Recognition of a bAvd-like domain by a helical minibinder

A surface rich in lysine and arginine poses an awkward chemical problem. Its charges attract an acidic partner, but they sit on flexible side chains and compete with water, so attraction need not produce a defined complex. The target here was such a protein, a bAvd-like domain-containing protein from bacterial candidate phyla, and its partner was an acidic minibinder of 68 residues.

Target sequence: MENFHSKDLYSEIPIVRKMLDLYKLFYGYLALFPKKDKYALGSKCEMYIISTLELALAASSSSREEKLIFVKQASTKFDSLKVFLRLANELRILDNKKYLELQKHIQEIGRMLGGWQKTLR

Starting binder: MEELASAALDMSERLEAFFEANPGHPKYAEYERVKEKLDDLLDEALGGGNVDFSEEEVDEIFREARAL

Modelled complex:
């Protein structure tokens, strides 16, 4: 029937697509976390990725005024993610190669969120 | 859309850095007008704003920005 709507809707929003790419990369690395870290630090990182994505989706479908609120909240969750990913690297849960690969995505998304926030009053 | 977002971010960041350091610049009012257009473009490019831009409109915005 008409399945094109569900397949194209959110994956065509650039910030959402970038967040999905980040999630997929992190999901693969999360599978390699030691058990004790997977359900603590790893789960925390995953929750911040999902929270940022949810807030970006909410922003995309909101009025300009509400959009700023959601984008600010997304940026806050994303900043928390940065801290916990750095911690995972410092604890050697994420090696430097994996951490740097994640950082490429983090830097691009952070630039997008920051730029988006500045476009809104 | 990603290429447009990246280009608009580059331009917006360059203009903002220059004009916020130079608040008395004679073109500051023109900068503010162009920034508003860039902001609308970025909102659409980054998060699916409500404003459609033709290729000609995008080209004009960038031409105005480069002239500053």
């Amino acid at each position: 029937m008409e399945n094109f709507h569900s397949k194209d809707l959110y994956s065509e929003i650039p910030i959402v697509r970038k967040m999905l790419d980040l999630y997929k990369l992190f999901y693969g690395y999360l599978a390699l976390f030691p058990k004790k870290d997977k359900y603590a630090l790893g789960s925390k990182c995953e929750m911040y990725i999902i929270s940022t994505l949810e807030l970006a989706l909410a922003a995309s479908s909101s009025s300009r005024e509400e959009k700023l609120i959601f984008v600010k909240q997304a940026s806050t969750k994303f900043d928390s993610l940065k801290v916990f990913l750095r911690l995972a690297n410092e604890l050697r849960i994420l090696d430097n190669k994996k951490y740097l690969e994640l950082q490429k995505h983090i830097q691009e998304i952070g630039r997008m969120l920051g730029g988006w926030q500045k476009t809104l009053r | 859309m990603e290429e447009l977002a990246s280009a608009a971010l580059d331009m917006s960041e360059r203009l903002e850095a220059f004009f916020e350091a130079n608040p008395g610049h004679p073109k500051y009012a023109e900068y503010e007008r162009v920034k508003e257009k860039l902001d609308d473009l970025l909102d659409e490019a980054l998060g699916g704003g409500n404003v459609d831009f033709s290729e000609e409109e995008v080209d004009e915005i960038f031409r105005e920005a480069r002239a500053l």

All structures and binding outcomes described here were computed, not measured. Each round made one or two swaps in the template, the best binder so far, which was replaced only when a variant was predicted to surpass it.

Round 1 made the swaps E16I/D40M in the binder's first and second helices. The starting design had no reliable placement on the target, so neither acid had known partners. We would expect this variant to bind more weakly than the template. It too lacked a definite position, leaving no contacts to explain the decline.

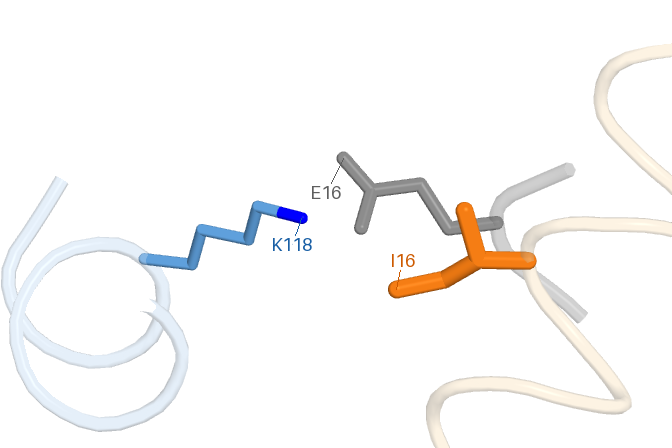
The binder's E16I swap is shown with target Lys118, with the old side chain gray, the new one orange and target residues blue. These views use one predicted model apiece and draw its polar contacts as dashes; the discussion ignores those that don't recur across predictions.

Round 2 made E44Y/L46V in the second helix, again at residues without established contacts. The predicted outcome was a large improvement, and the variant became the template. The binder now docked in a defined way: Val46 lay against target Ile15, Met112 and Trp116 and formed a backbone-to-backbone hydrogen bond with Ile15, while Tyr44 only grazed target Phe4. A compact side chain probably suited this hydrophobic patch, although neither swap was tested alone.

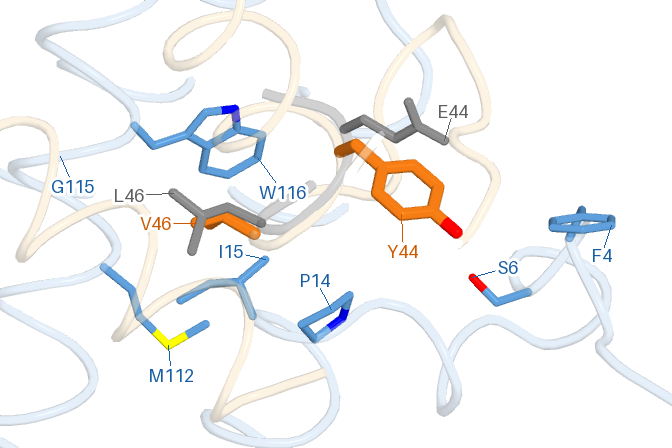
Swaps L46V and E44Y are shown with target Phe4, Pro14, Ile15, Met112 and Trp116, among others.

Round 3 applied V46F to the valine resting on target Ile15, Met112 and Trp116. The computed verdict was a severely impaired binder, with no dependable docking. Since the leucine-bearing designs had also failed to settle, the patch seemed to need a small side chain that let the two backbones meet.

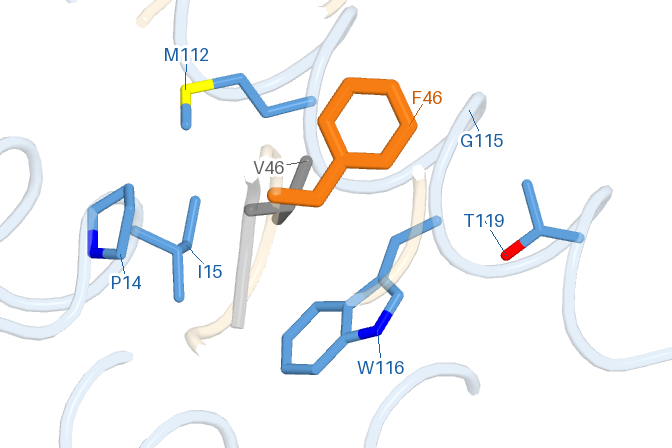
The V46F swap is shown with target residues including Ile15, Met112 and Trp116.

Round 4 tried E2R near the binder's amino terminus, where Glu2 lay against target Lys18 and Glu108, forming a salt bridge with the first but facing a like charge in the second. The swap improved predicted affinity and was carried forward. Arg2 only brushed both residues, so relief of the repulsion from Glu108 may have outweighed the lost bridge.

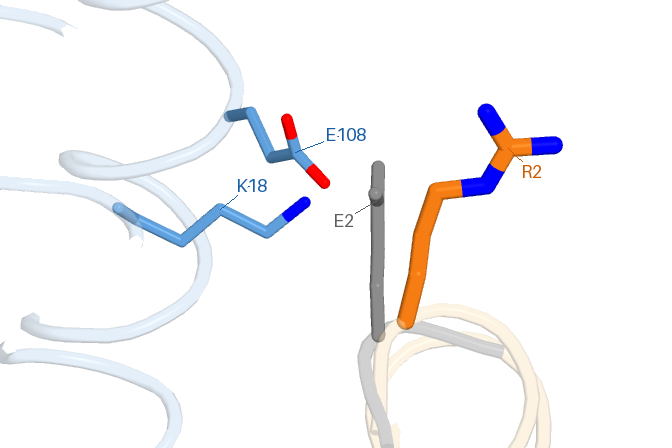
The E2R swap is shown with target Lys18 and Glu108.

Round 5 combined S6A/D43S. Binder Ser6 grazed target Arg111, while Asp43 rested against target Lys67, paired with its charge and hydrogen-bonded to Trp116. Our model estimated that the pair diminished binding. Ala6 still grazed Arg111, but Ser43 scarcely reached Trp116 and Thr119. Losing the aspartate's polar bonds was the likelier cost, and new packing of binder Leu42 on target Gly115 did not repay it.

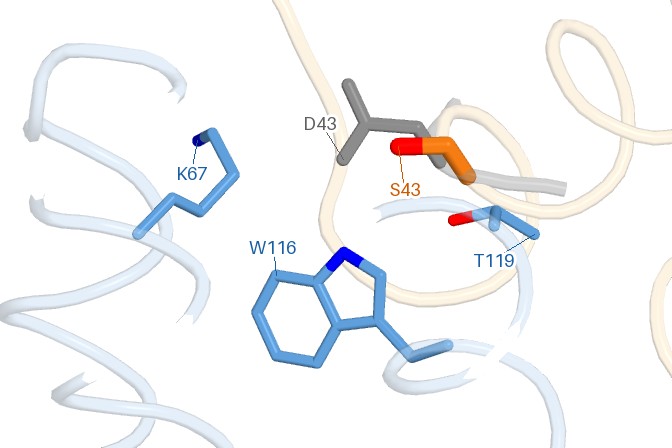
The D43S swap is shown with target Lys67, Trp116 and Thr119.

Round 6 introduced E16Y/G47W. Binder Glu16 had formed a salt bridge with target Lys118, and the backbone of Gly47 a hydrogen bond with target Ser60. The prediction placed this variant far below the template, without a trustworthy docked position. An indole may not have fitted where glycine came so close to the target, though the removal of the acid could also have contributed.

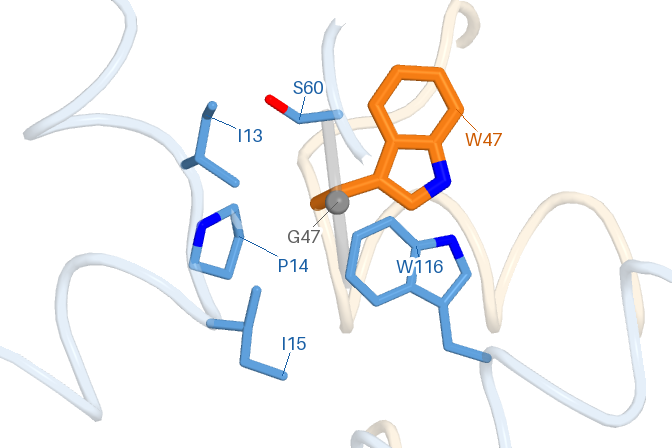
The G47W swap is shown with target Ile13, Pro14, Ile15, Ser60 and Trp116.

Round 7 made M1K/G49A at binder loop residues that lightly touched target Pro14 and Lys67, respectively. We would expect binding on a par with the template, which was retained. Neither new residue kept a lasting contact, suggesting that those light touches had been worth little.

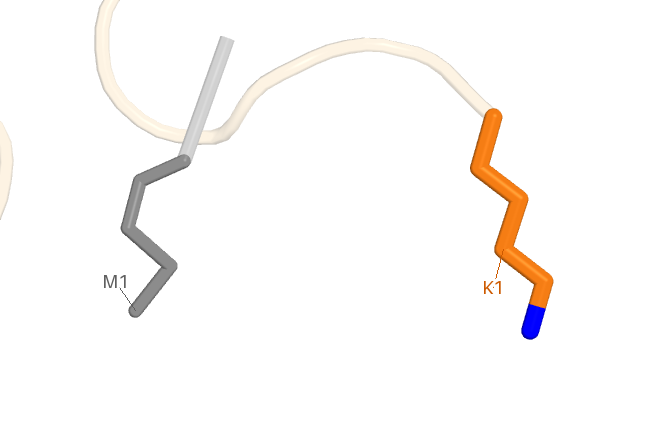
The M1K swap is shown with the old binder laid onto the new pose and no target residue near enough to draw.

Round 8 paired L9E/V51Y. Leu9, in the binder's first helix, lay against target Arg111, while Val51, in a loop, had no regular partner. The predicted result was a steep decline. Glu9 only skimmed Arg111 and Gly115, and Tyr51 hydrogen-bonded to target Arg64. Binder Glu13 moved its salt bridge from Arg111 to Lys118, which Glu16 lost, while Arg2 and Leu42 gained packing. Leucine may have served better by covering the arginine's hydrocarbon stem than an acid could by offering opposite charge.

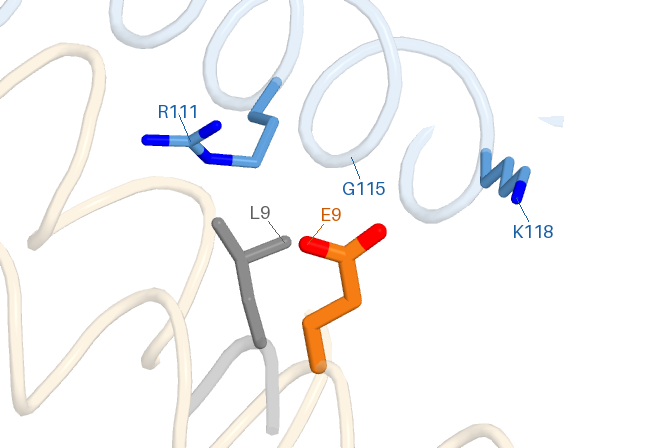
The L9E swap is shown with target Arg111, Gly115 and Lys118.

Round 9 made S6K/E13A, at binder residues that both faced target Arg111, Ser6 touching it lightly and Glu13 forming a salt bridge. The computed verdict was a badly impaired binder. Lys6 put a positive charge beside the arginine, and Ala13 made no lasting contact. Added repulsion and lost attraction plausibly acted together.

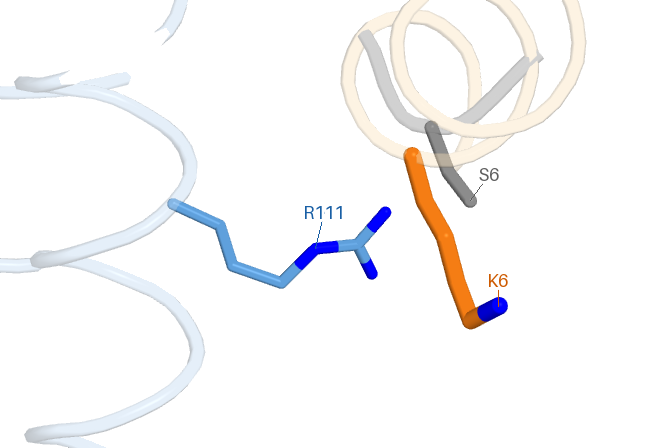
The S6K swap is shown with target Arg111.

Round 10 introduced A5W/D40W. Ala5, in the binder's first helix, had no regular partner, and Asp40, in the second, formed a salt bridge with target Arg64. The pair greatly improved predicted affinity and entered the template. Trp5 spread over target Glu108, Arg111 and Met112, and Trp40 lay against Arg64. Binder Glu3 also gained salt bridges to target Arg17 and Lys18, despite nearing Glu108. Broad indole rings suit methionine and the flat face of arginine, which may explain the gain, but their separate shares remained unknown.

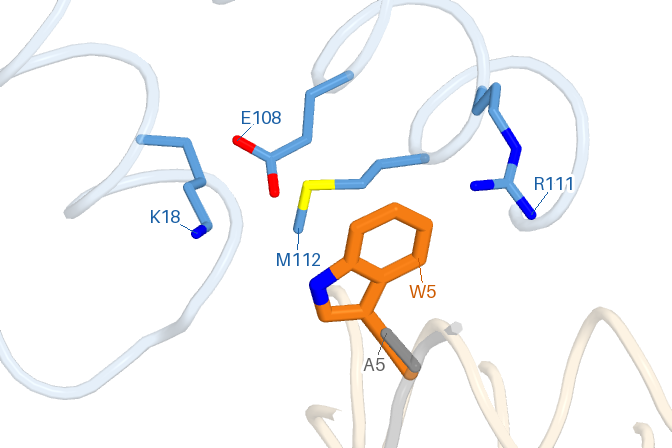
The A5W swap is shown with target Lys18, Glu108, Arg111 and Met112.

Round 11 tested W5Y/G48V, replacing the tryptophan on target Glu108, Arg111 and Met112 and a loop glycine that grazed target Ile13. Our model estimated that binding fell sharply, and it could no longer place the binder with assurance. The smaller ring may have covered too little, or valine may have strained the loop.

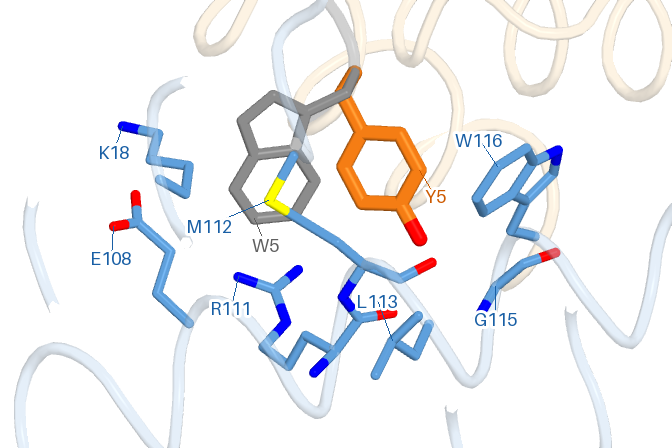
The W5Y swap is shown near target Glu108, Arg111 and Met112, with the variant laid onto the earlier design's pose.

Round 12 made D39N/N50V. Binder Asp39 rested on target Thr119. Asn50, in the loop, lay against target Arg64 and hydrogen-bonded to Lys67 and to the backbone of Ser62 and Arg64. The prediction put the variant below the template. Asn39 kept its packing, whereas Val50 merely brushed Lys67, so the loss of the amide's hydrogen bonds was the probable cause.

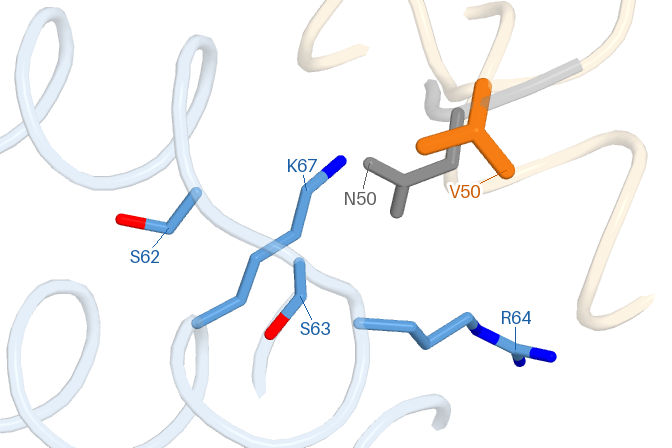
The N50V swap is shown with target Ser62, Ser63, Arg64 and Lys67.

Round 13 applied A45H to a second-helix alanine in slight contact with target Pro14. We would expect much weaker binding than the template's. His45 touched Pro14 just as lightly, but binder Asp43 lost its bridge to Arg64 and its packing on Lys67, and Asn50 lost its bond to Ser62. Although Ser6 gained a hydrogen bond to Arg111, the histidine appeared to have unsettled the neighboring polar network.

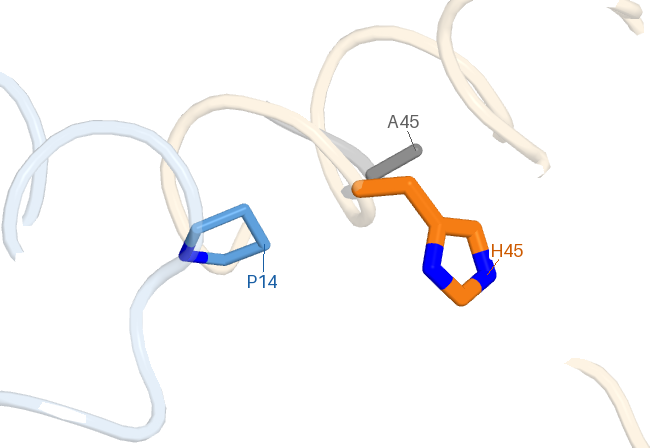
The A45H swap is shown with target Pro14.

Round 14 made G48I alone, at the loop glycine that grazed target Ile13. The predicted outcome was a large decline, with no well-defined complex. Glycine probably supplied clearance or a backbone turn denied to branched residues. Valine at this position might therefore have sufficed to cause the loss in round 11.

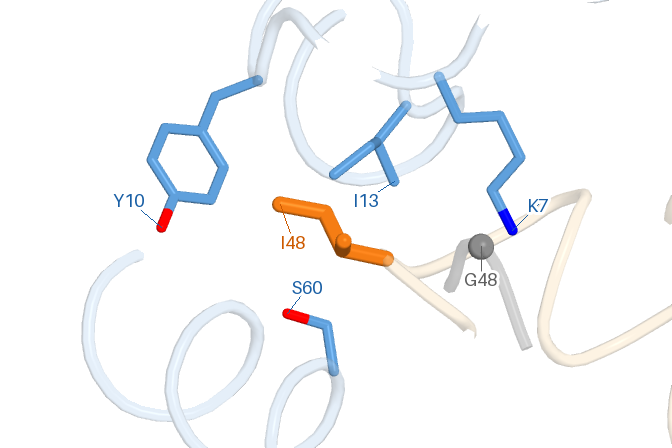
The G48I swap is shown with target Lys7, Tyr10, Ile13 and Ser60.

Round 15 tried D43Y. In this template, binder Asp43 formed salt bridges with target Arg64 and Lys67, lay against Lys67 and Trp116, and hydrogen-bonded to Trp116. The computed verdict was a strongly impaired binder. Tyr43 contacted Arg64, Lys67 and Leu120 and made a backbone hydrogen bond with Trp116, but both bridges vanished, as did Asn50's bonds to the target backbone and Asp39's packing on Thr119. With serine also disfavored, the position seemed to call for a compact acid.

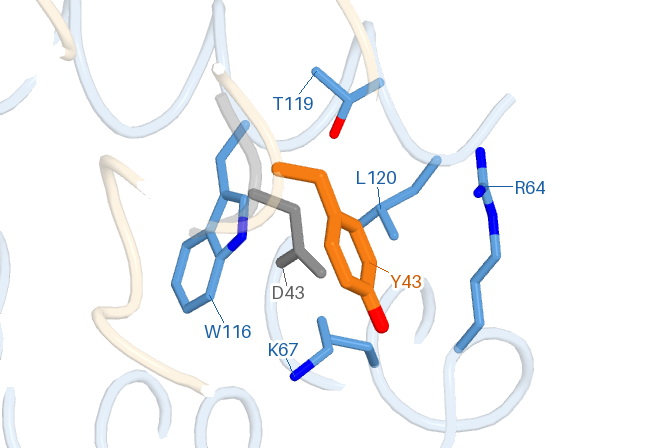
The D43Y swap is shown with target Arg64, Lys67, Trp116, Thr119 and Leu120.

Round 16 made L42Y, where the binder's leucine rested on target Gly115 and Thr119. The swap left predicted affinity essentially unchanged and was not kept. Tyr42 retained those contacts, reached Trp116 and hydrogen-bonded to the backbone of Met112, but binder Val46 lost its packing on Met112. Gain and loss may have cancelled.

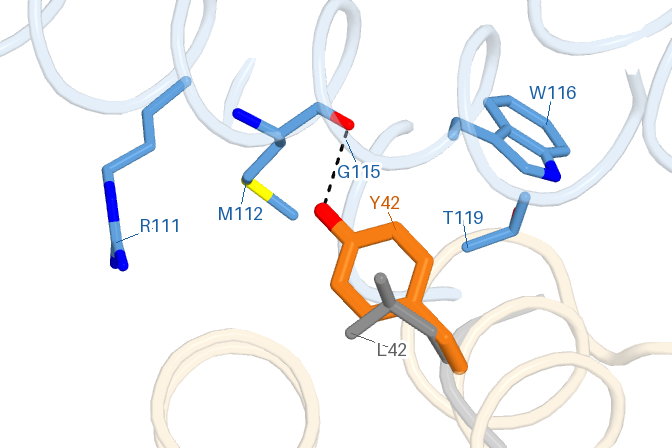
The L42Y swap is shown with target Arg111, Met112, Gly115, Trp116 and Thr119.

Round 17 combined D10I/A45F. Binder Asp10 formed a salt bridge with target Arg111, and Ala45 grazed target Pro14. Our model estimated that the pair diminished binding. Both replacements only brushed those partners, while Glu3 lost its bridge to Arg17 and Asn50 its bond to the Arg64 backbone. Either swap could have been responsible. The decline was milder than with histidine at position 45, so bulk alone was unlikely to explain that earlier result.

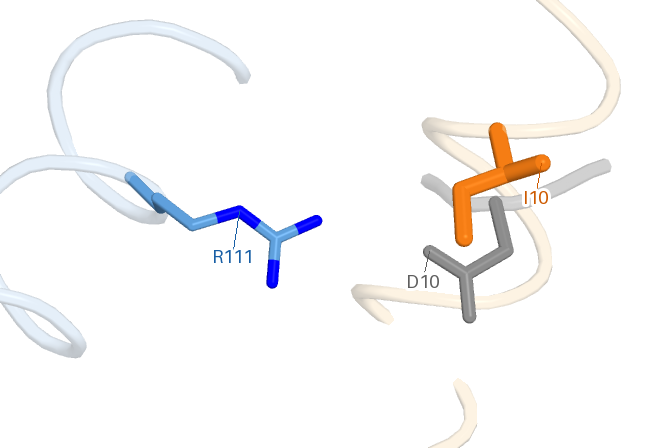
The D10I swap is shown with target Arg111.

Round 18 introduced L9K/G47M, removing the leucine that lay on target Arg111 and the glycine whose backbone bonded to target Ser60. The prediction placed the variant far below the template, with its position on the target uncertain. Lysine could have repelled the arginine, and methionine could have crowded the approach to Ser60. Both positions had fared poorly before, but always in paired swaps.

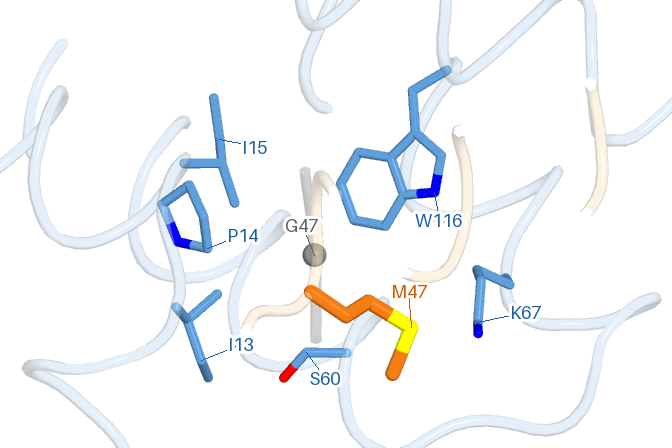
The G47M swap is shown with target residues including Ile13, Pro14, Ile15 and Ser60.

Round 19 made D52E at a binder loop residue that lightly touched target Lys7. We would expect binding similar to that of the template, which stayed in place. Glu52 grazed target Ser6 instead, as might happen at a peripheral position with little stake in the complex.

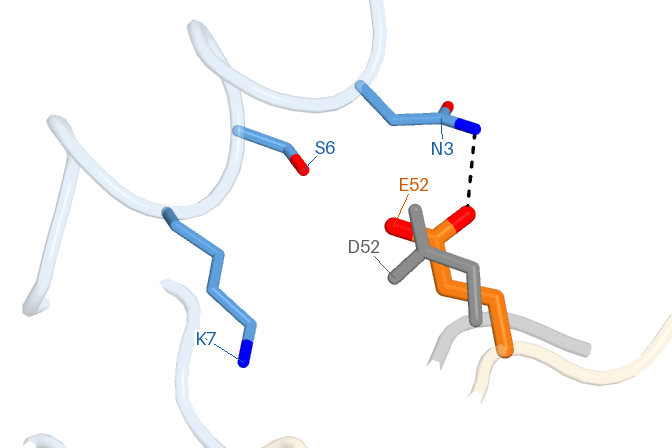
The D52E swap is shown with target Asn3, Ser6 and Lys7.

The best design overall was the template from round 10, carrying E2R/A5W/D40W/E44Y/L46V. It was predicted to bind far better than the start, through a confidently modelled interface.

Final binder: MRELWSAALDMSERLEAFFEANPGHPKYAEYERVKEKLDWLLDYAVGGGNVDFSEEEVDEIFREARAL

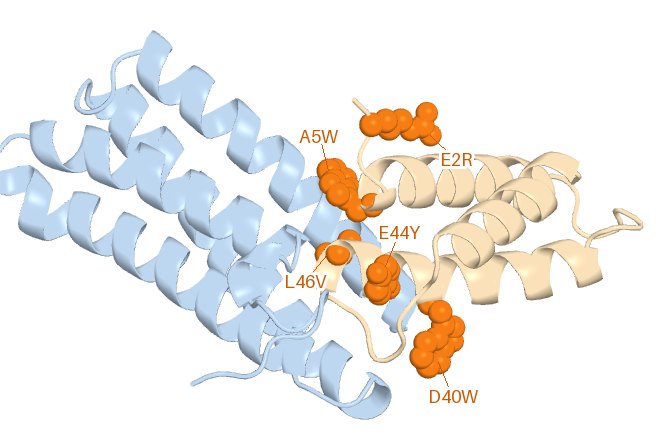
The whole final complex is shown with the target pale blue, the binder pale orange and the side chains that differ from the start as orange spheres.

The predictions favored a close hydrophobic fit bordered by well-placed polar groups. At the center, they preferred a small branched residue, binder Val46, on target Ile15, Met112 and Trp116, followed by glycines at positions 47 and 48. Beside it they favored Asp43 for target Arg64, Lys67 and Trp116, and the amide of Asn50 for Lys67 and the backbone of Ser62 and Arg64. The best design covered the target's arginines with broad or nonpolar side chains, Trp5 and Leu9 on Arg111 and Trp40 on Arg64, although these were only ever changed in pairs. Binder Glu3, Asp10 and Glu16 met the charges of target Arg17 and Lys18, Arg111, and Lys118, respectively. Asp39 rested on target Thr119, and position 42 accepted leucine or tyrosine over Gly115 and Thr119.

The predictions disfavored larger side chains at binder positions 46 to 48, rings at 45, replacement of Asp43, an acid at position 2 beside target Glu108, and variants that brought lysine near Arg111. New contacts seemed to bring no predicted benefit when they displaced those already holding the interface together.